Interviewer: The target is glucose-inhibited division protein B from Ilumatobacter: MVMSSRRARLIVMDLDDLTAALTLSQRLGFLGDRPIPEVIEHAGGFVDALDDVRGRVVDLGSGGGVPGLVIAQQRPDLALTLVDRRTKRTDFLDRMVHRYRLRDRVSVEACDTDSLIGREGGTFDAAVARGFGPPMFTLETGVKLVRPGGVVVISEPPDGDRWDADAVAALGVYRRVSGAGVAVFERR

The starting minibinder is: MREYELDDDDIEFLEEADNMTPEEYWAALEERLRASGLGGKIDSDTMMDYSLEILAKIMKKEAQ

Predicted complex (target, then binder):
Amino acid sequence: MVMSSRRARLIVMDLDDLTAALTLSQRLGFLGDRPIPEVIEHAGGFVDALDDVRGRVVDLGSGGGVPGLVIAQQRPDLALTLVDRRTKRTDFLDRMVHRYRLRDRVSVEACDTDSLIGREGGTFDAAVARGFGPPMFTLETGVKLVRPGGVVVISEPPDGDRWDADAVAALGVYRRVSGAGVAVFERR
Amino acid sequence: MREYELDDDDIEFLEEADNMTPEEYWAALEERLRASGLGGKIDSDTMMDYSLEILAKIMKKEAQ
Repeated sequence: MVMSSRRARLIVMDLDDLTAALTLSQRLGFLGDRPIPEVIEHAGGFVDALDDVRGRVVDLGSGGGVPGLVIAQQRPDLALTLVDRRTKRTDFLDRMVHRYRLRDRVSVEACDTDSLIGREGGTFDAAVARGFGPPMFTLETGVKLVRPGGVVVISEPPDGDRWDADAVAALGVYRRVSGAGVAVFERR
Repeated sequence: MREYELDDDDIEFLEEADNMTPEEYWAALEERLRASGLGGKIDSDTMMDYSLEILAKIMKKEAQ
């Protein structure tokens, strides 16, 4: 028997694949009723905030796959961990990861964030969150997951000033200037 | 010639799906799979794959 080594062809989730996955997510009730092209466009703020990030990114409360699946599609160079403790969401995400052959760089964790912090705290290059929980709880959770010098990117409503400067400083983070729709923090 | 065509049942299902709750959609998808003559257990993975196949058919037609 002759064993030959072949380079695997890169299988990349294209925009149509992403659109189909998010449409299914929406029909299953894991996303709201906003048109999927607009959902993808809005997630662009997370992608922009990660422009200088390499390595490992965690999506906290990934839910119906936003921003996690959008980042996976637009940044195939990143390793992603999609976290949610709701098993219907993680079953959906795991199926999408399987169907689109993302398993070499995208993993799904059906766990609470305290468990994840205990196993992998301080090891991520970035954490992202959209609608995960109260703003300071979300930030603190992200800070515990990223390495020093890592970033935490959190969705920001248009009216935007949810951040107590003293509480942010107490977490050991520096707020960066960021584009619309997100707040970006760097762990010192 | 197109490589793949939608049938009338696929198109009708997707039109009806726009007016369904998530629970109605999941139930309709299961009913549709059972009607197709599947003799085994229908699990959530099969239901999700089936939904994605129909969506892929529609998106392919709309791109042309």

Designer: Every structure and outcome here is a model prediction, not an experimental result.

Interviewer: After binder mutations L14F, D45S, D49Q and L55Q, how well does it bind?

Designer: Far less well, the prediction says, with no reliable placement. Originally, binder L14 grazes target R27, while on the binder's third helix D45 forms a salt bridge with target R95, D49 with R95 and R99, and L55 rests against T23. Neutralizing those acids plausibly contributes.

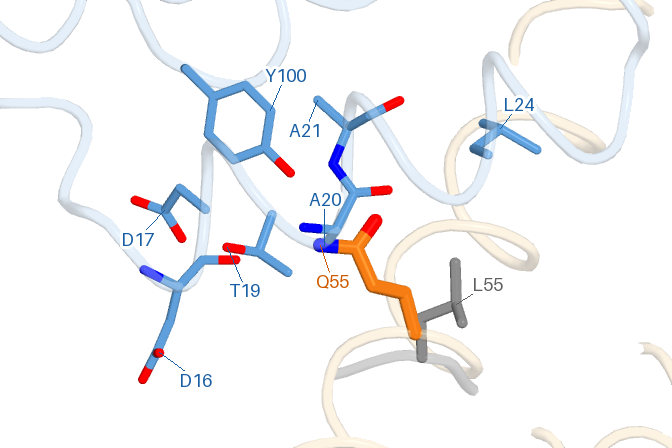
L55Q is overlaid on the earlier pose, with the old side chain gray, the new one orange and target residues, including A20 and L24, blue. Each close-up shows one of several predicted models, with close polar atoms joined by dashes; the description keeps to bonds found in a majority of the models.

Interviewer: Are Y25M, S51E, L52I and K57R likely to reinforce the interaction?

Designer: No, it is predicted to be badly undermined, with no dependable pose. Binder Y25, on helix two, normally meets target R27, and L52 nestles among target A20, L24, M96 and R99. Binder K57 has no stable partner, but S51 brushes target L24, where a charge may be unwelcome.

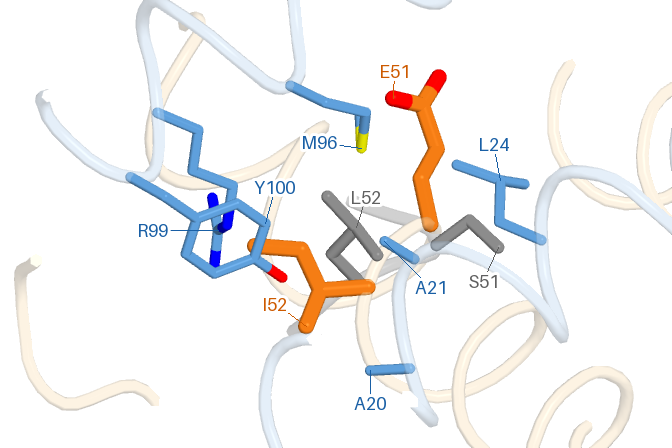
L52I and S51E are overlaid on the earlier pose near target A20, L24 and M96.

Interviewer: Is combining Y25M, D45Y, M48S and L52I an upgrade?

Designer: No, a large predicted downgrade, and the pose is uncertain. Binder M48 ordinarily lies against target L24, F92 and R95. Serine is probably too small and polar there, though the D45 salt bridge also goes, and Y25 and L52 change too.

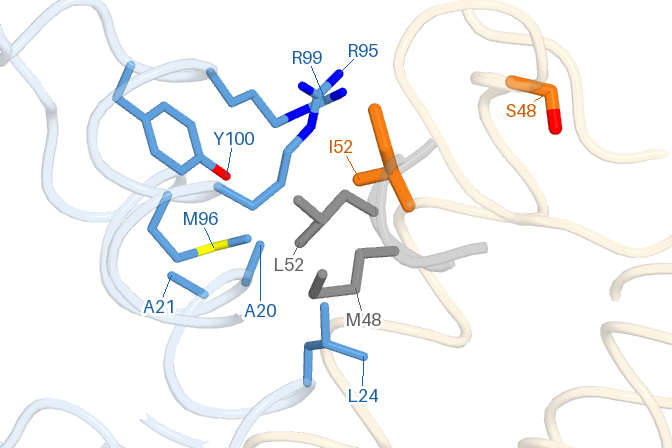
L52I and M48S are overlaid on the earlier pose near target L24, R95 and M96.

Interviewer: Do Y4F and L55I weaken binding?

Designer: No, they strengthen predicted binding, and this variant becomes the parent sequence. Binder loop position 4 has no lasting contact either way. At 55, leucine meets target T23, whereas isoleucine also reaches A20 and L24, suggesting its branching fits this nonpolar patch better.

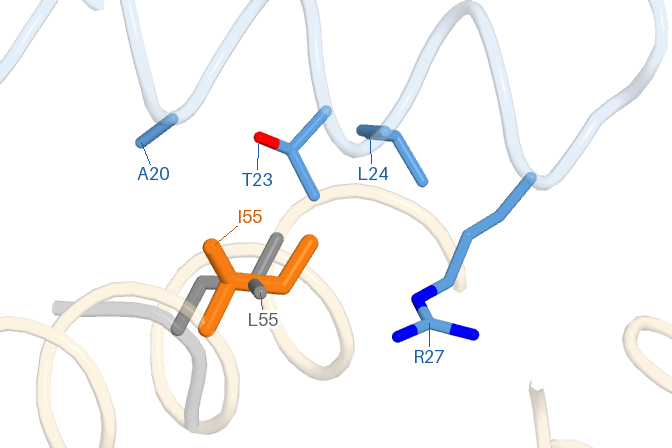
L55I is shown with target A20, T23 and L24.

Interviewer: How well does it bind after P22K, Y25F, D49A and E53Q?

Designer: Much less well than the parent sequence, by prediction, with no trustworthy pose. Beforehand, binder P22 sits against target L28 and G29, Y25 meets R27, and E53 only skims R99. Losing D49's attraction to target R95 and R99 could hurt, as could replacing compact proline with charged lysine.

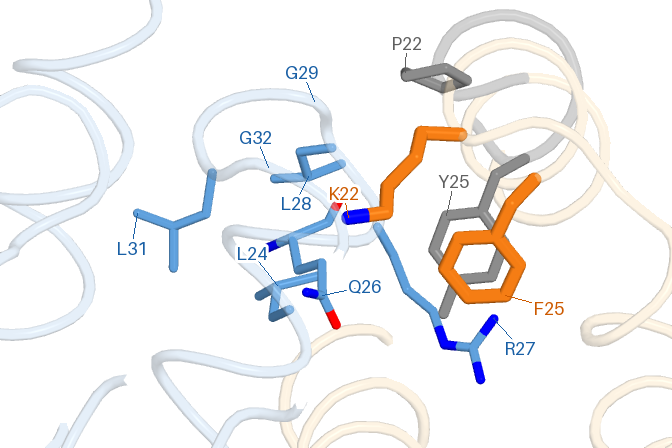
P22K and Y25F are overlaid on the earlier pose near target R27, L28 and G29.

Interviewer: Should M48I, D49F and S51D reinforce the interaction?

Designer: No, it is expected to suffer greatly, and no clear placement emerges. The variant removes flexible methionine from target L24 and F92, takes an acid from R95 and R99, and puts one beside nonpolar L24. Any of these could contribute.

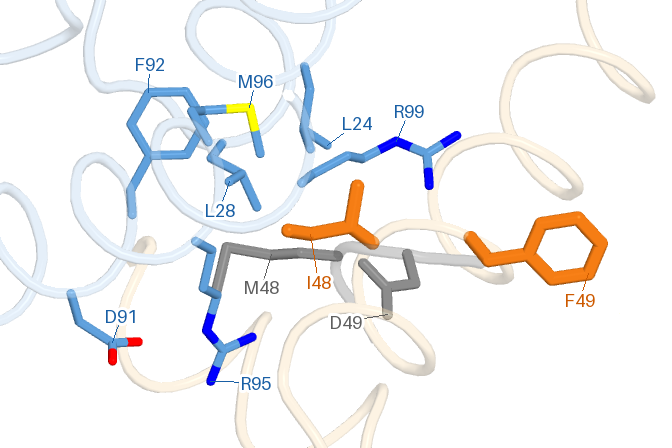
M48I and D49F are shown with target F92, R95 and R99.

Interviewer: Is L14D with Y25F an upgrade?

Designer: No, a steep computed downgrade, without a settled pose. In the parent sequence, L14 on helix one and Y25 both lean on target R27. The cost may come from losing leucine's nonpolar surface, tyrosine's hydroxyl, or both.

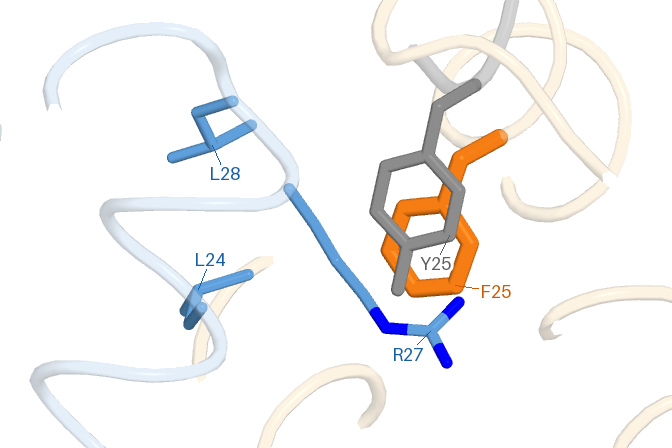
Y25F is shown with target L24, R27 and L28.

Interviewer: Does A56Y weaken binding?

Designer: No, modelled binding strengthens, and the mutation is kept. This third-helix alanine has no consistent partner. Tyrosine reaches target A20 and hydrogen-bonds to D17 and Y100, so its length and polar tip probably explain the gain.

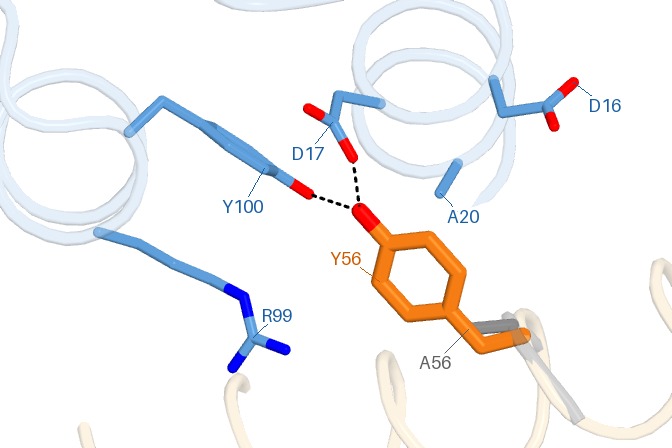
A56Y is shown with target D17, A20 and Y100.

Interviewer: After R2P, A35E, L52A and I54L, how well does it bind?

Designer: Better, according to the prediction, so all four join the parent sequence. Binder positions 2, 35 and 54 have no stable contacts before or after. A52 retains target R99 but gives up A20, L24 and M96. Meanwhile, binder S51 settles against target L24, and Y56 trades its hydrogen bonds and A20 contact for packing against D16 and D17. These exchanges don't clearly explain the improvement.

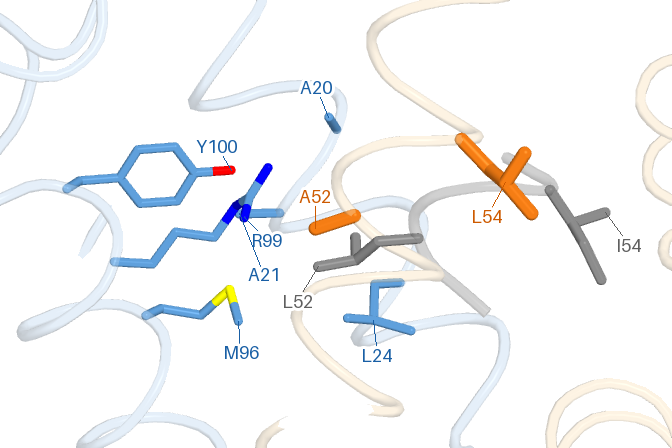
L52A and I54L are shown with target L24, M96 and R99.

Interviewer: Are E3T and E53Q likely to reinforce the interaction?

Designer: No, they are predicted to undermine it severely. Binder E53 now has a salt bridge to target R99, which neutral glutamine merely grazes. That may matter, but binder position 3 also loses its faint touch on target M3, and M48 leaves L24, although Y56 regains A20.

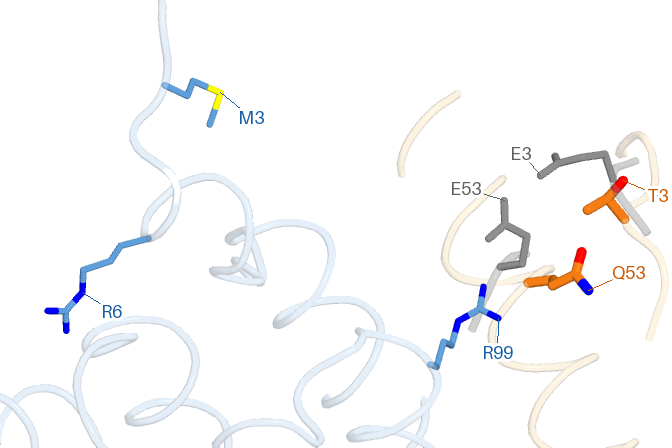
E53Q and E3T are shown with target M3, R6 and R99.

Interviewer: Do F4V, E5L, D18L and I55T make an upgrade?

Designer: No, a major predicted downgrade, with the placement unresolved. In the binder's loop, F4 has no regular partner and E5 just brushes target M3. Likelier causes are removing binder D18's salt bridge to target R27 and bringing polar threonine to target A20, T23 and L24.

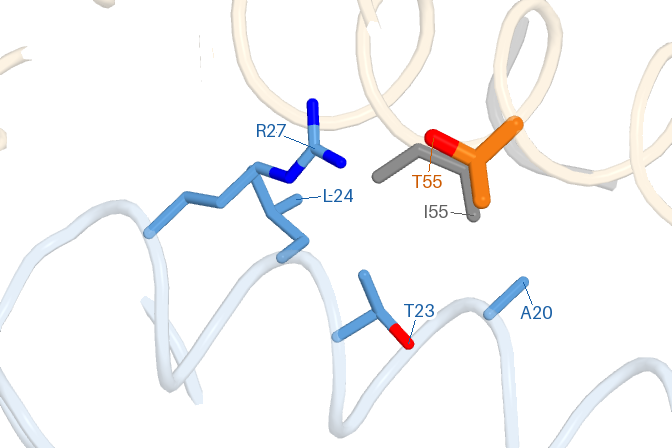
I55T is overlaid on the earlier pose near target A20, T23 and L24.

Interviewer: Do L14A, M48L, E53Q and I55P weaken binding?

Designer: Yes, predicted binding falls sharply, leaving no credible pose. Proline may distort helix three where I55 meets target A20, T23 and L24. The other mutations alter binder L14's light touch on target R27, M48's fit against F92 and E53's pairing with R99.

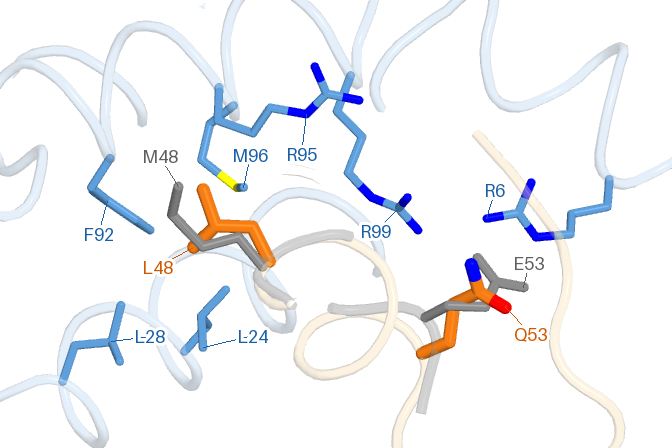
M48L and E53Q are overlaid on the earlier pose near target F92, R95 and R99.

Interviewer: How well does it bind with P22R and Y25L?

Designer: Far less well, as modelled. Binder P22 normally touches target R27, L28 and G29, and Y25 touches R27, but neither replacement holds a contact. The pose shifts: binder E30 pairs with target R27 in place of D18, W26 leaves L28, and K60 leaves D16. The original pair seems to help position the binder.

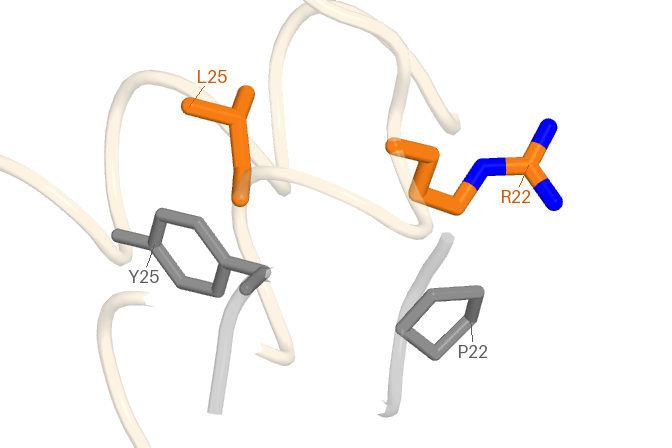
P22R and Y25L are shown with the old binder overlaid on the new pose and no target residue close enough to draw.

Interviewer: Would Y25W and D45W reinforce the interaction?

Designer: No, the computed interaction is much weaker. Binder W25 keeps target R27 and adds L24. W45 hydrogen-bonds to target D91 and lies against D94, R95 and H98, while binder D49 gains packing with R95. However, the D45 salt bridge disappears and binder K60 leaves target D16. The added contacts apparently don't compensate.

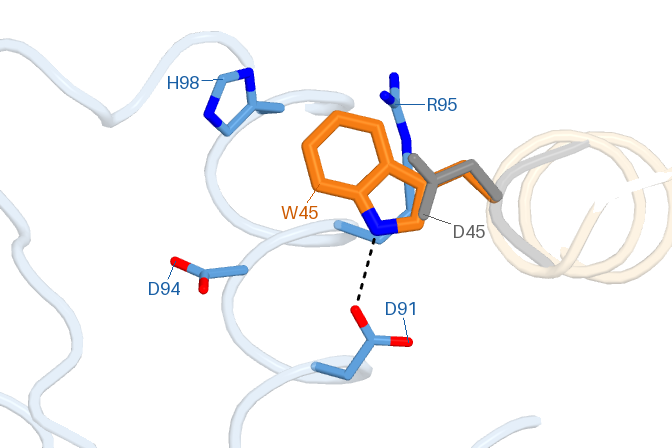
D45W is shown with target D91, D94, R95 and H98.

Interviewer: Is the variant with D7T, I11F and L38F an upgrade?

Designer: Yes, a predicted upgrade, and it is kept. Binder positions 7 and 38 lie in loops, and 11 in helix one. None steadily touches the target before or after, so contacts don't explain this result.

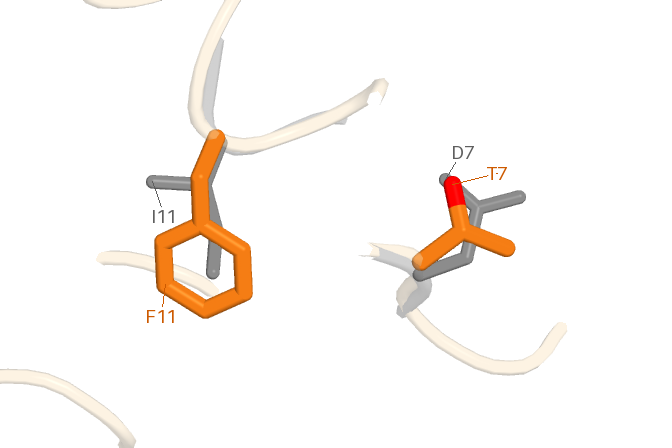
D7T and I11F are shown with no target residue close enough to draw.

Interviewer: Which design is best overall?

Designer: The one carrying R2P, Y4F, D7T, I11F, A35E, L38F, L52A, I54L, L55I and A56Y. It has a confidently modelled interface and is predicted to do far better than the start: MPEFELTDDDFEFLEEADNMTPEEYWAALEERLRESGFGGKIDSDTMMDYSAELIYKIMKKEAQ

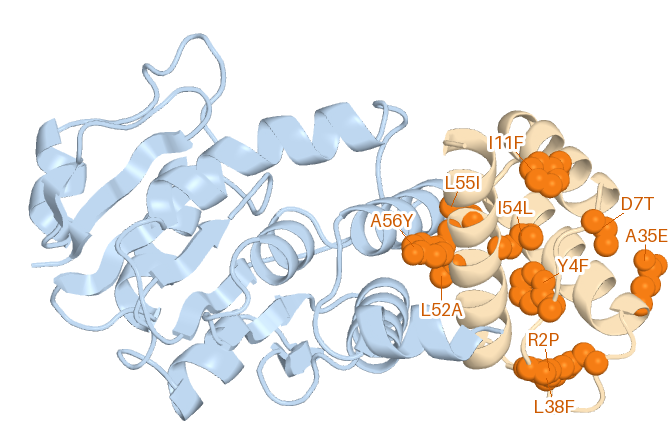
The final complex shows the target pale blue and the binder pale orange, with side chains that differ from the start as orange spheres.

Interviewer: What does this target want from a binder?

Designer: The predictions favor acids at binder positions 45, 49 and 53, facing target R95 and R99, and at 18, facing R27. They favor methionine at 48 and isoleucine at 55 around target L24, with binder P22, Y25 and W26 along target R27 to G29. Binder Y56, M59 and K60 cover the region around target D16, and position 52 can be as small as alanine.

Only A56Y is tested alone, so the other preferences are inferences. The predictions argue against neutralizing those acids, putting polar residues at 48 or 55, adding charge at 51 or proline at 55, and replacing P22 or Y25.